# Shaping a minibinder against a Bacillaceae histidine phosphatase family protein

Target: MCRRVSEEFPPEFIWSSTLLRASETAETLSNTIQCPVTFLDDLREMQDMESEFNFRLRAQNVLSYIRENSANYKRIAIISHGGMITKIIESFLQLPPEINDVWFNSNNTGIHLLEYTDHPYKLIRFLNSTTHLN

Starting design: HRLEIRLIPADLFGSPPSPEEEERILRRYAEAVVDPGASFEEKYEAQGALQQALLRAQGALPEDEFDEYVRRIRRRVRELKAAARAALQ

Predicted complex (target, then binder):
């Protein structure tokens, strides 16, 4: 039924956007669970002069960077913003850019849980969850 | 290598687009996506601008007001697409 939903372990490392709301959240979480945090400008929301293609590329690059620099961890947190989180999920799923009317993505109250595995497939364990404690 | 990633949103407080900004975004989107002469890049950028406007509204509005905002936007986009298609004939 939902045994995987009942398993929660704290992140071992935090990657956070440098924007104030994100840095406050990251420092609070870091202090609560006692894990290190690194701040990345590339986790910021879409910038005013940034094209959609450049924003997509930035998300791909920052996810790749985080993955490469998280080799020693089993669990990490990424603290970012609605647009960037959407693009990170698209990058994780390897979705091509598409023109469609699907414009309801994650909101800023939900937590998403993604997993890279040793197999050729990837897991989405939760999308937009507001409940993650027993 | 196995890696679990927890994506945690941090709200950016802002405001929805002004009515004038909103109308420009919706027209750009509707006109680009119905026009066979528009490039993929033009359509993708127009779609992205609409998505960003929705994210701003989502961050600014209570959930029930955001739901009504989305319904209004969908209705206006439908109207603008119909007008844009007619203008291409």
């Amino acid at each position: 039924m939902c045994r995987r939903v009942s398993e929660e372990f704290p992140p071992e490392f935090i990657w956070s956007s440098t924007l104030l709301r994100a840095s406050e959240t990251a420092e609070t979480l870091s202090n609560t669970i006692q894990c290190p945090v690194t701040f990345l400008d590339d986790l910021r929301e879409m910038q005013d002069m940034e094209s959609e293609f450049n924003f997509r590329l930035r998300a791909q690059n920052v996810l790749s960077y985080i993955r490469e620099n998280s080799a020693n961890y089993k669990r990490i947190a990424i603290i970012s913003h609605g647009g960037m989180i959407t693009k990170i999920i698209e990058s994780f799923l390897q979705l091509p850019p598409e023109i469609n009317d699907v414009w309801f993505n994650s909101n800023n109250t939900g937590i998403h849980l993604l997993e890279y595995t040793d197999h050729p497939y990837k897991l989405i364990r939760f999308l937009n969850s507001t409940t993650h404690l027993n | 290598h196995r890696l679990e990633i927890r994506l945690i949103p941090a709200d950016l407080f802002g405001s929805p687009p002004s009515p004038e900004e909103e109308e420009r975004i919706l027209r750009r989107y509707a006109e680009a996506v119905v026009d066979p002469g528009a490039s993929f890049e033009e359509k993708y950028e127009a779609q992205g601008a609409l998505q960003q406007a929705l994210l701003r509204a989502q961050g600014a509005l209570p959930e029930d007001e955001f739901d009504e905002y989305v319904r209004r936007i969908r209705r206006r986009v439908r109207e603008l697409k119909a007008a844009a298609r007619a203008a291409l004939q």

The 89-residue starting design threads its first strand between target strands, pairing with the backbone of target I76, I78 and S80 on one side and H112, L114 and Y116 on the other. Its second helix lies against target E52, F53 and the loop around I99 and W103.

Every structure and effect here is predicted; none is measured. Each mutant is compared with the working design, the best so far. Mutated residues belong to the binder, and the residues they contact belong to the target.

## The strand tip and helix 2

Q: P9 packs against target I85, T109 and G110, and Q52 against M46. Is complex formation favoured or disfavoured by P9N+Q52R?

A: Favoured, the prediction says, and both mutations are kept. N9 hydrogen-bonds to target S106 and N107 and, having the backbone NH that proline lacks, pairs with T109 and G110. R52 gains a salt bridge to target E52. Either could be responsible.

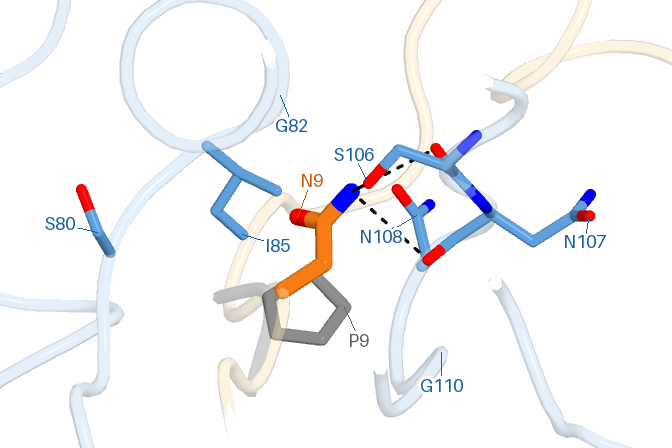
P9N near target S106, N107 and G110, with the old side chain gray, the new one orange and the target blue. The close-ups each come from a single predicted structure, whose polar contacts are dashed; the text counts only contacts that most of the models share.

Q: Q47 hydrogen-bonds to the backbone of target E98 and N100, L55 rests on G82, and Q58 bonds to N105 and S106. Would Q47K+L55N+Q58N strengthen the grip?

A: No, the predicted grip is far weaker. K47 and N58 lose those hydrogen bonds, and N55 only grazes the target. Glutamine's reach and amide may matter at both sites.

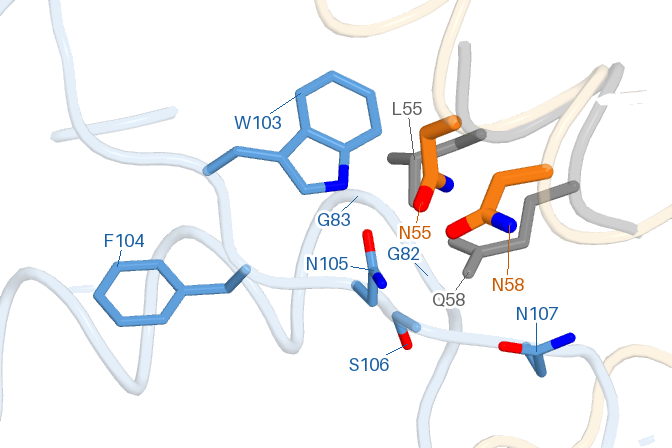
Q58N and L55N near target G82, W103 and N105.

Q: A10 touches target A22, while Q47 holds the E98–N100 loop and L55 meets G82. True or false: with A10I+Q47K+L55N, the binder no longer binds as well?

A: True, it is predicted to bind less well. I10 adds contact with target R21 and T25 and N55 touches W103, but K47 again loses the backbone bonds. Suspicion falls on the two mutations shared with the previous mutant.

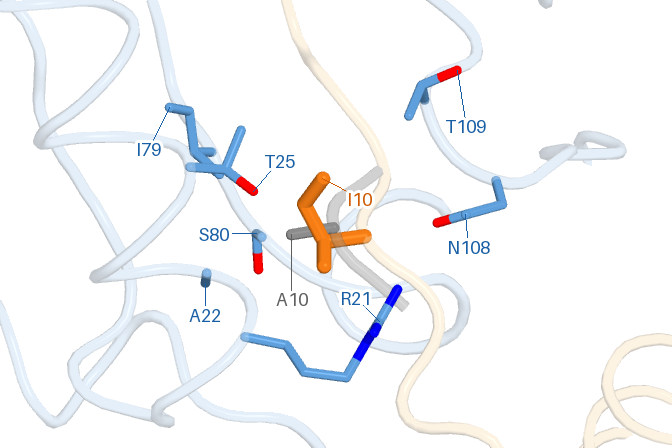
A10I beside target R21, A22 and T25.

Q: Y44 packs against target E52, F53, P97 and I99 and hydrogen-bonds to K87; L55 touches G82. Would Y44M+L55V make the binder better?

A: Probably not; the prediction looks worse. V55 still reaches G82, but M44 loses F53 and K87, plausibly for want of a ring and hydroxyl.

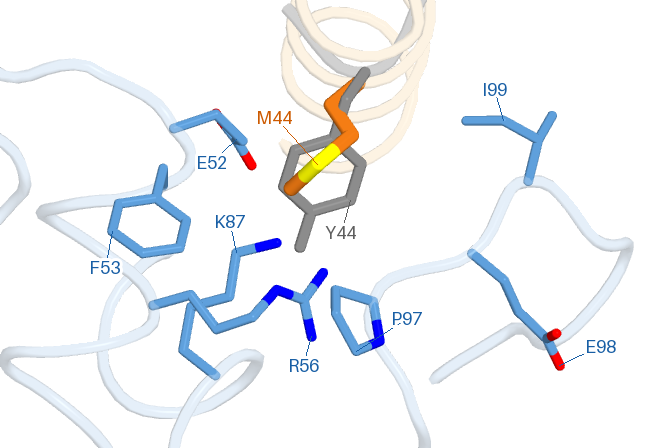
Y44M among target F53, K87 and P97.

## Along the paired strand

Q: E4 lies against target R75 and L113. Is complex formation favoured or disfavoured by E4R?

A: Neither; predicted formation is about the same, and the mutation is set aside. R4 forms a salt bridge with target E115 but approaches the positive R125, so attraction and repulsion may cancel.

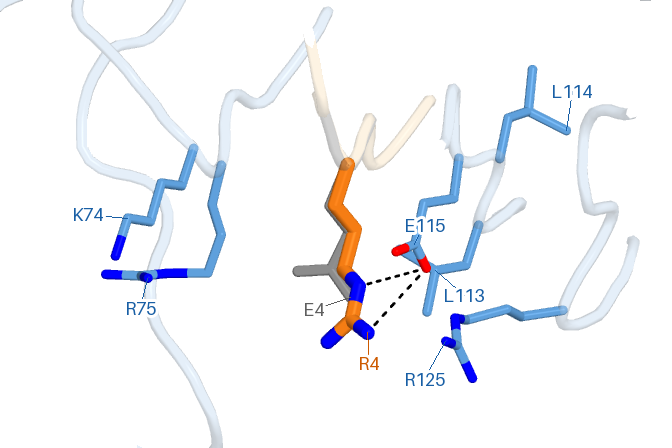
E4R near target R75, E115 and R125.

Q: E4 meets target R75 and A10 meets A22. D11 bonds to R21 and H81 but sits near the target's negative E45. Would E4R+A10I+D11S strengthen the grip?

A: Yes, predicted binding strengthens, and all three are kept. R4 bridges to target E115, I10 covers R21, A22 and T25, and S11 makes a backbone bond to N108. Since E4R alone changes little, fuller packing at 10 or less repulsion at 11 may explain the gain.

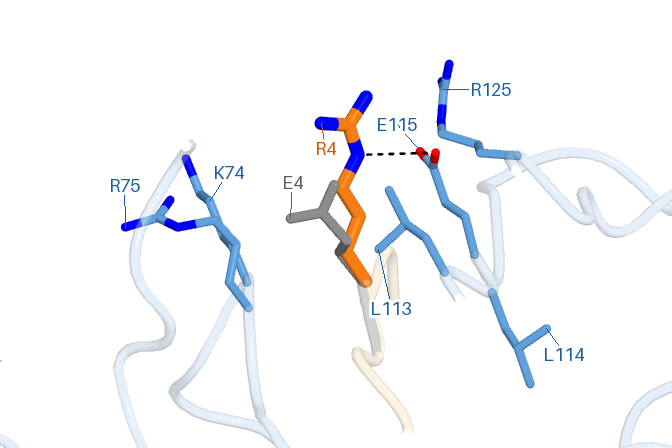
E4R beside target K74, R75 and E115.

Q: I5 packs among target I76, I78 and Y116, Y29 bonds to D101, and Q58 bonds to N105 and S106. True or false: with I5E+Y29W+Q58V, the binder no longer binds as well?

A: True, predicted binding is far poorer, and the binder sits differently. E5 now pairs with target R67, W29 touches I99, and V58 has no stable partner. A charge at a hydrophobic strand position is a likely cause, though hydrogen bonds vanish at the other two sites too.

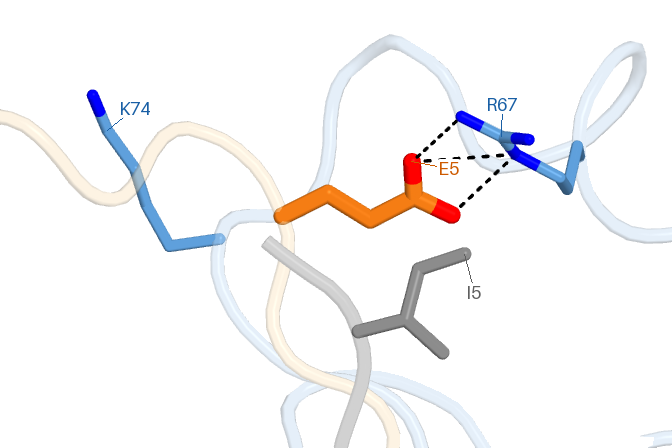
I5E near target R67 and K74, with the old binder laid onto the new pose.

## Helix 2 and the hydrophobic contacts

Q: L55 rests on target G82 and W103. Would L55F make the binder better?

A: Probably not; the prediction looks unchanged, so leucine stays. The ring adds contact with target G83, while binder Q58 loses some hold on N105 and S106, perhaps an even trade.

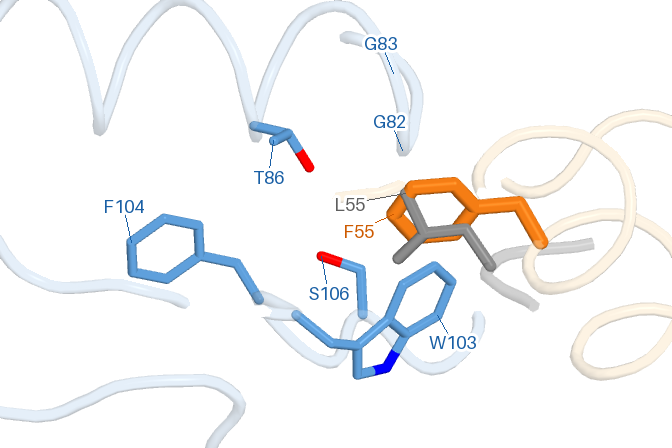
L55F near target G82, G83 and W103.

Q: F40 covers target F53 and P97–I99, and binder E45 touches S51 and bonds to the E52 backbone. Is complex formation favoured or disfavoured by F40V+E45D?

A: Disfavoured, in the model. V40 scarcely reaches its partners, and D45 loses the contacts while keeping the repulsion from target E52. Both side chains seem too short.

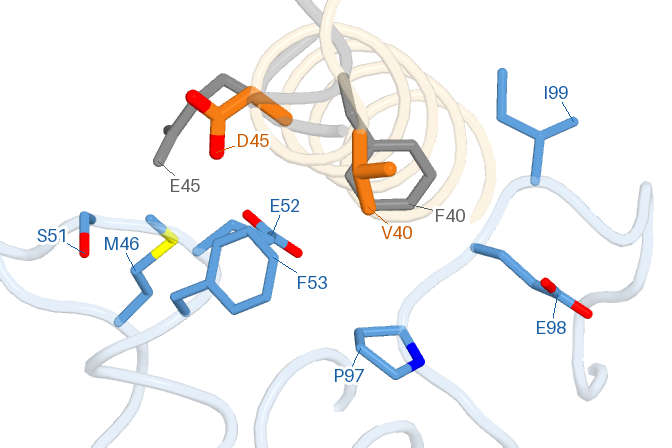
E45D and F40V near target E52, F53 and P97.

Q: Y44 sets its ring against target F53 and P97 and its hydroxyl against K87. Would Y44F strengthen the grip?

A: No, the predicted grip weakens. F44 keeps the ring's partners but cannot bond to K87, which suggests that the hydroxyl itself contributes.

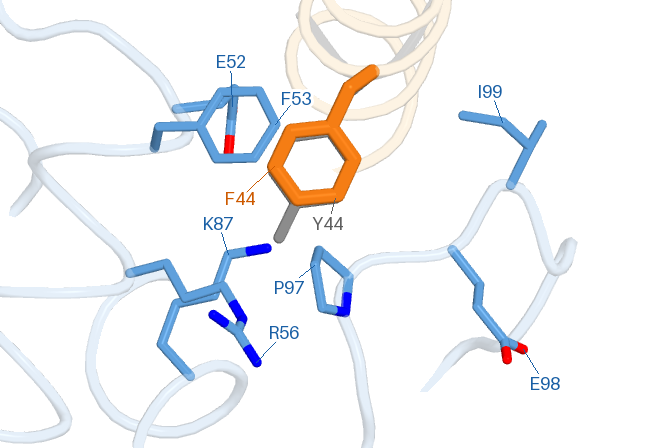
Y44F among target F53, K87 and I99.

Q: L7 nestles among target I78, I85, I88 and I89, K43 touches I99, and binder E45 meets S51 and E52. True or false: with L7R+K43S+E45Y, the binder no longer binds as well?

A: True, the prediction is far worse and cannot place the binder reliably. With no new contacts to read, we can only suspect the arginine, whose charge would be costly among isoleucines.

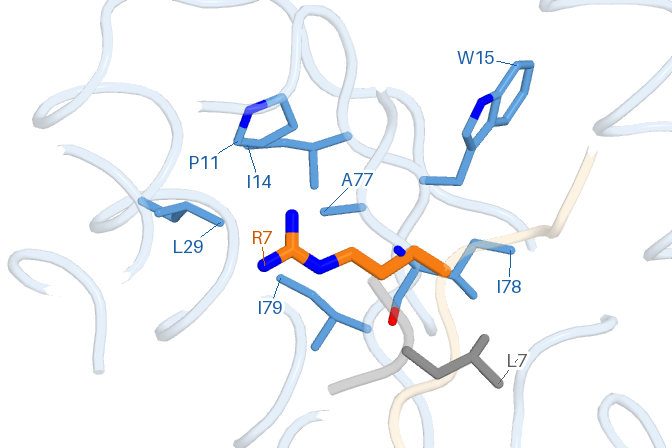
L7R near target A77, I78 and I79, with the mutant laid onto the earlier design's pose.

## Strand side chains and the neighbouring helix

Q: R6 touches target V5, A77 and I111 and bonds to the backbone of E8 and F9. Would R6V make the binder better?

A: Probably, yes; the prediction improves, and the mutation is kept. V6 packs against target F9, R75 and A77, with strand pairing intact. Valine's preference for strands and its nonpolar fit apparently outweigh the lost hydrogen bonds.

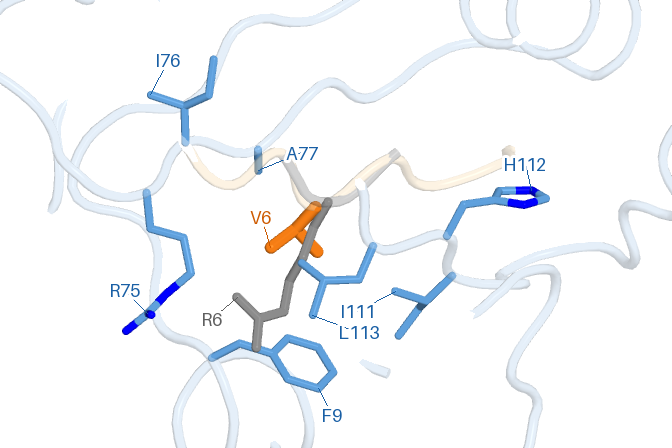
R6V beside target F9, R75 and A77.

Q: Y44 spans target F53, P97 and I99 and bonds to K87. Is complex formation favoured or disfavoured by Y44R?

A: Strongly disfavoured, by prediction. R44 packs only against target E52 and approaches the positive R56. Repulsion probably compounds the lost packing.

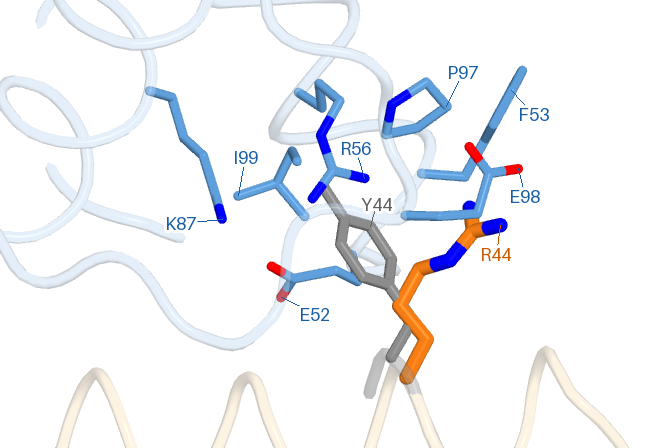
Y44R near target E52, F53 and R56.

Q: V6 touches target F9 and A77, N9 bonds to G82, S106 and N107, and R52 bridges to target E52. Would V6R+N9P+R52H strengthen the grip?

A: No, the predicted grip weakens. R6 regains its old contacts, P9 loses the side-chain hydrogen bonds, and H52 merely brushes target E45. Undoing R6V probably costs something, and the other losses may add to it.

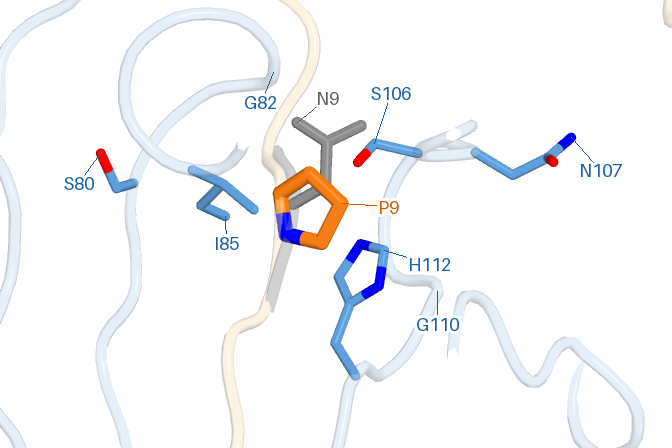
N9P near target G82, S106 and N107.

Q: N9 bonds to target G82, S106 and N107, and the S11 backbone to R21 and N108. True or false: with N9T+S11N, the binder no longer binds as well?

A: True, it is predicted to bind less well. N11 keeps serine's contacts, whereas T9 keeps the strand pairing but loses the side-chain bonds. That points to asparagine's amide at 9.

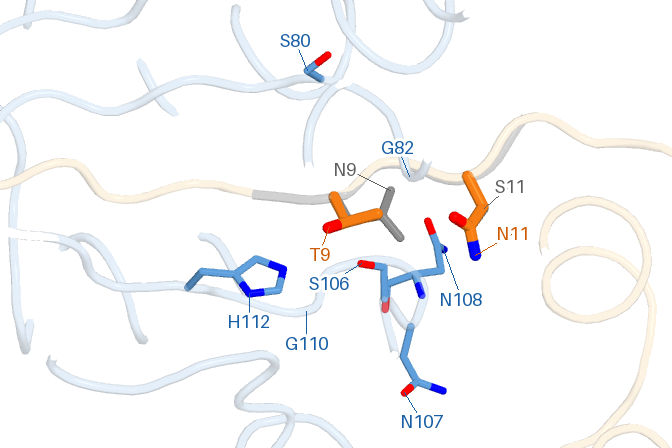
N9T and S11N near target S106, N107 and N108.

Q: L3 touches target I76, I10 covers R21, A22 and T25, and Q58 bonds to N105 and S106. Would L3I+I10H+Q58R make the binder better?

A: Probably not; the prediction looks worse. I3 adds packing against target Y116 and H10 gains bonds to R21 and T25, but R58 loses glutamine's hydrogen bonds, which may be the greater cost.

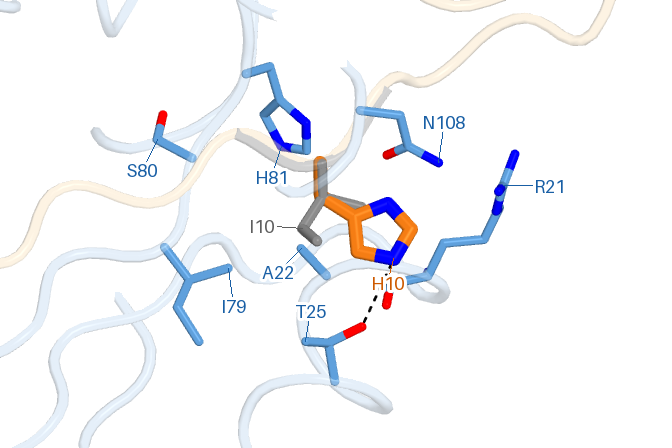
I10H beside target R21, A22 and T25.

Q: N9 bonds to target G82, S106 and N107, F13 grazes R21, and Q51 bonds to the V102 backbone. Is complex formation favoured or disfavoured by N9Y+F13Y+Q51M?

A: Heavily disfavoured, in the model. Y13 bonds to target R21, but Y9 and M51 exchange side-chain hydrogen bonds for packing, around H81 and on W103 respectively. Added bulk seems a poor substitute for those bonds.

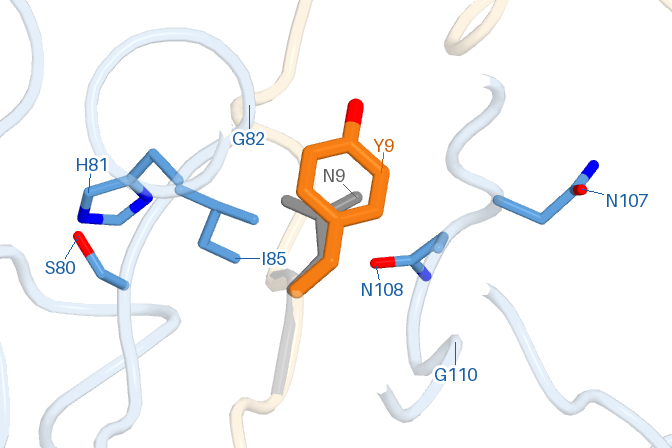
N9Y among target H81, G82 and N107.

Q: Y44 contacts target E52, F53, P97, I99 and K87. Would Y44V strengthen the grip?

A: No, the predicted grip weakens. V44 touches target E52, P97 and E98 but misses F53, I99 and K87, and binder F40 loses packing too. Tyrosine may help seat this whole stretch of helix.

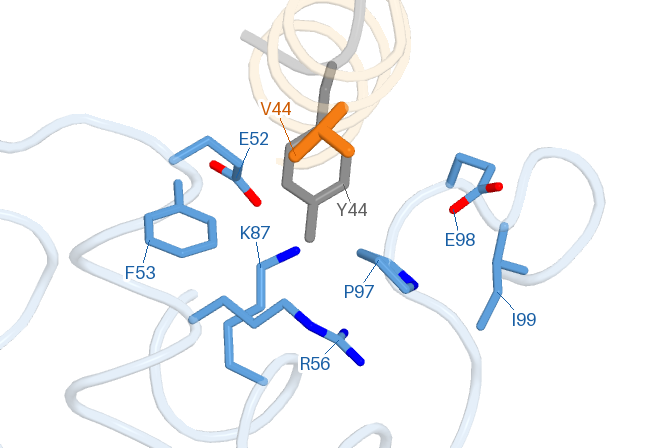
Y44V near target F53, K87 and P97.

## What the target wants

The best design carries E4R+R6V+P9N+A10I+D11S+Q52R and is predicted to be far better than the start, with a confidently modelled interface.

Final design: HRLRIVLINISLFGSPPSPEEEERILRRYAEAVVDPGASFEEKYEAQGALQRALLRAQGALPEDEFDEYVRRIRRRVRELKAAARAALQ

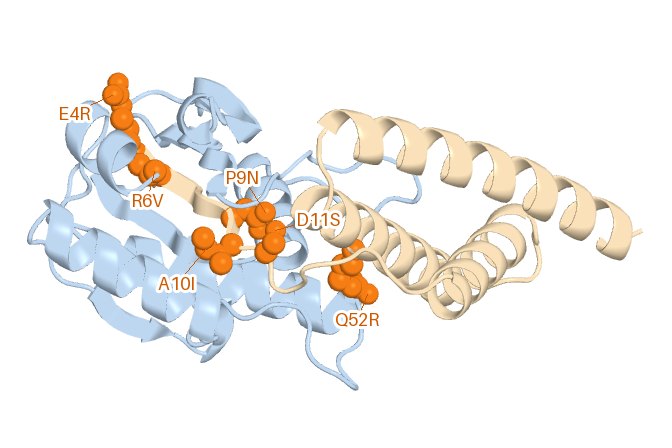
The final complex, with the target pale blue, the binder pale orange and the side chains that differ from the start as orange spheres.

The predictions favour a binder strand paired on both edges, with hydrophobic I5 and L7, compact V6, and N9 bonding to the target's S106–N107 loop. They also favour I10, S11 and R52, although these arrive only in combinations.

On helix 2, the clearest preference is tyrosine at 44, with its ring on target F53 and P97 and its hydroxyl on K87. Combined mutants also support keeping F40 and E45 for reach, and Q47, Q51 and Q58 for hydrogen bonds to the target backbone. Position 55 accepts leucine or phenylalanine, and position 4 either charge.

The predictions argue against charges at 5 and 7, arginine at 6 or 44, shorter side chains at 40 and 45, and giving up the amides at 9, 47, 51 and 58.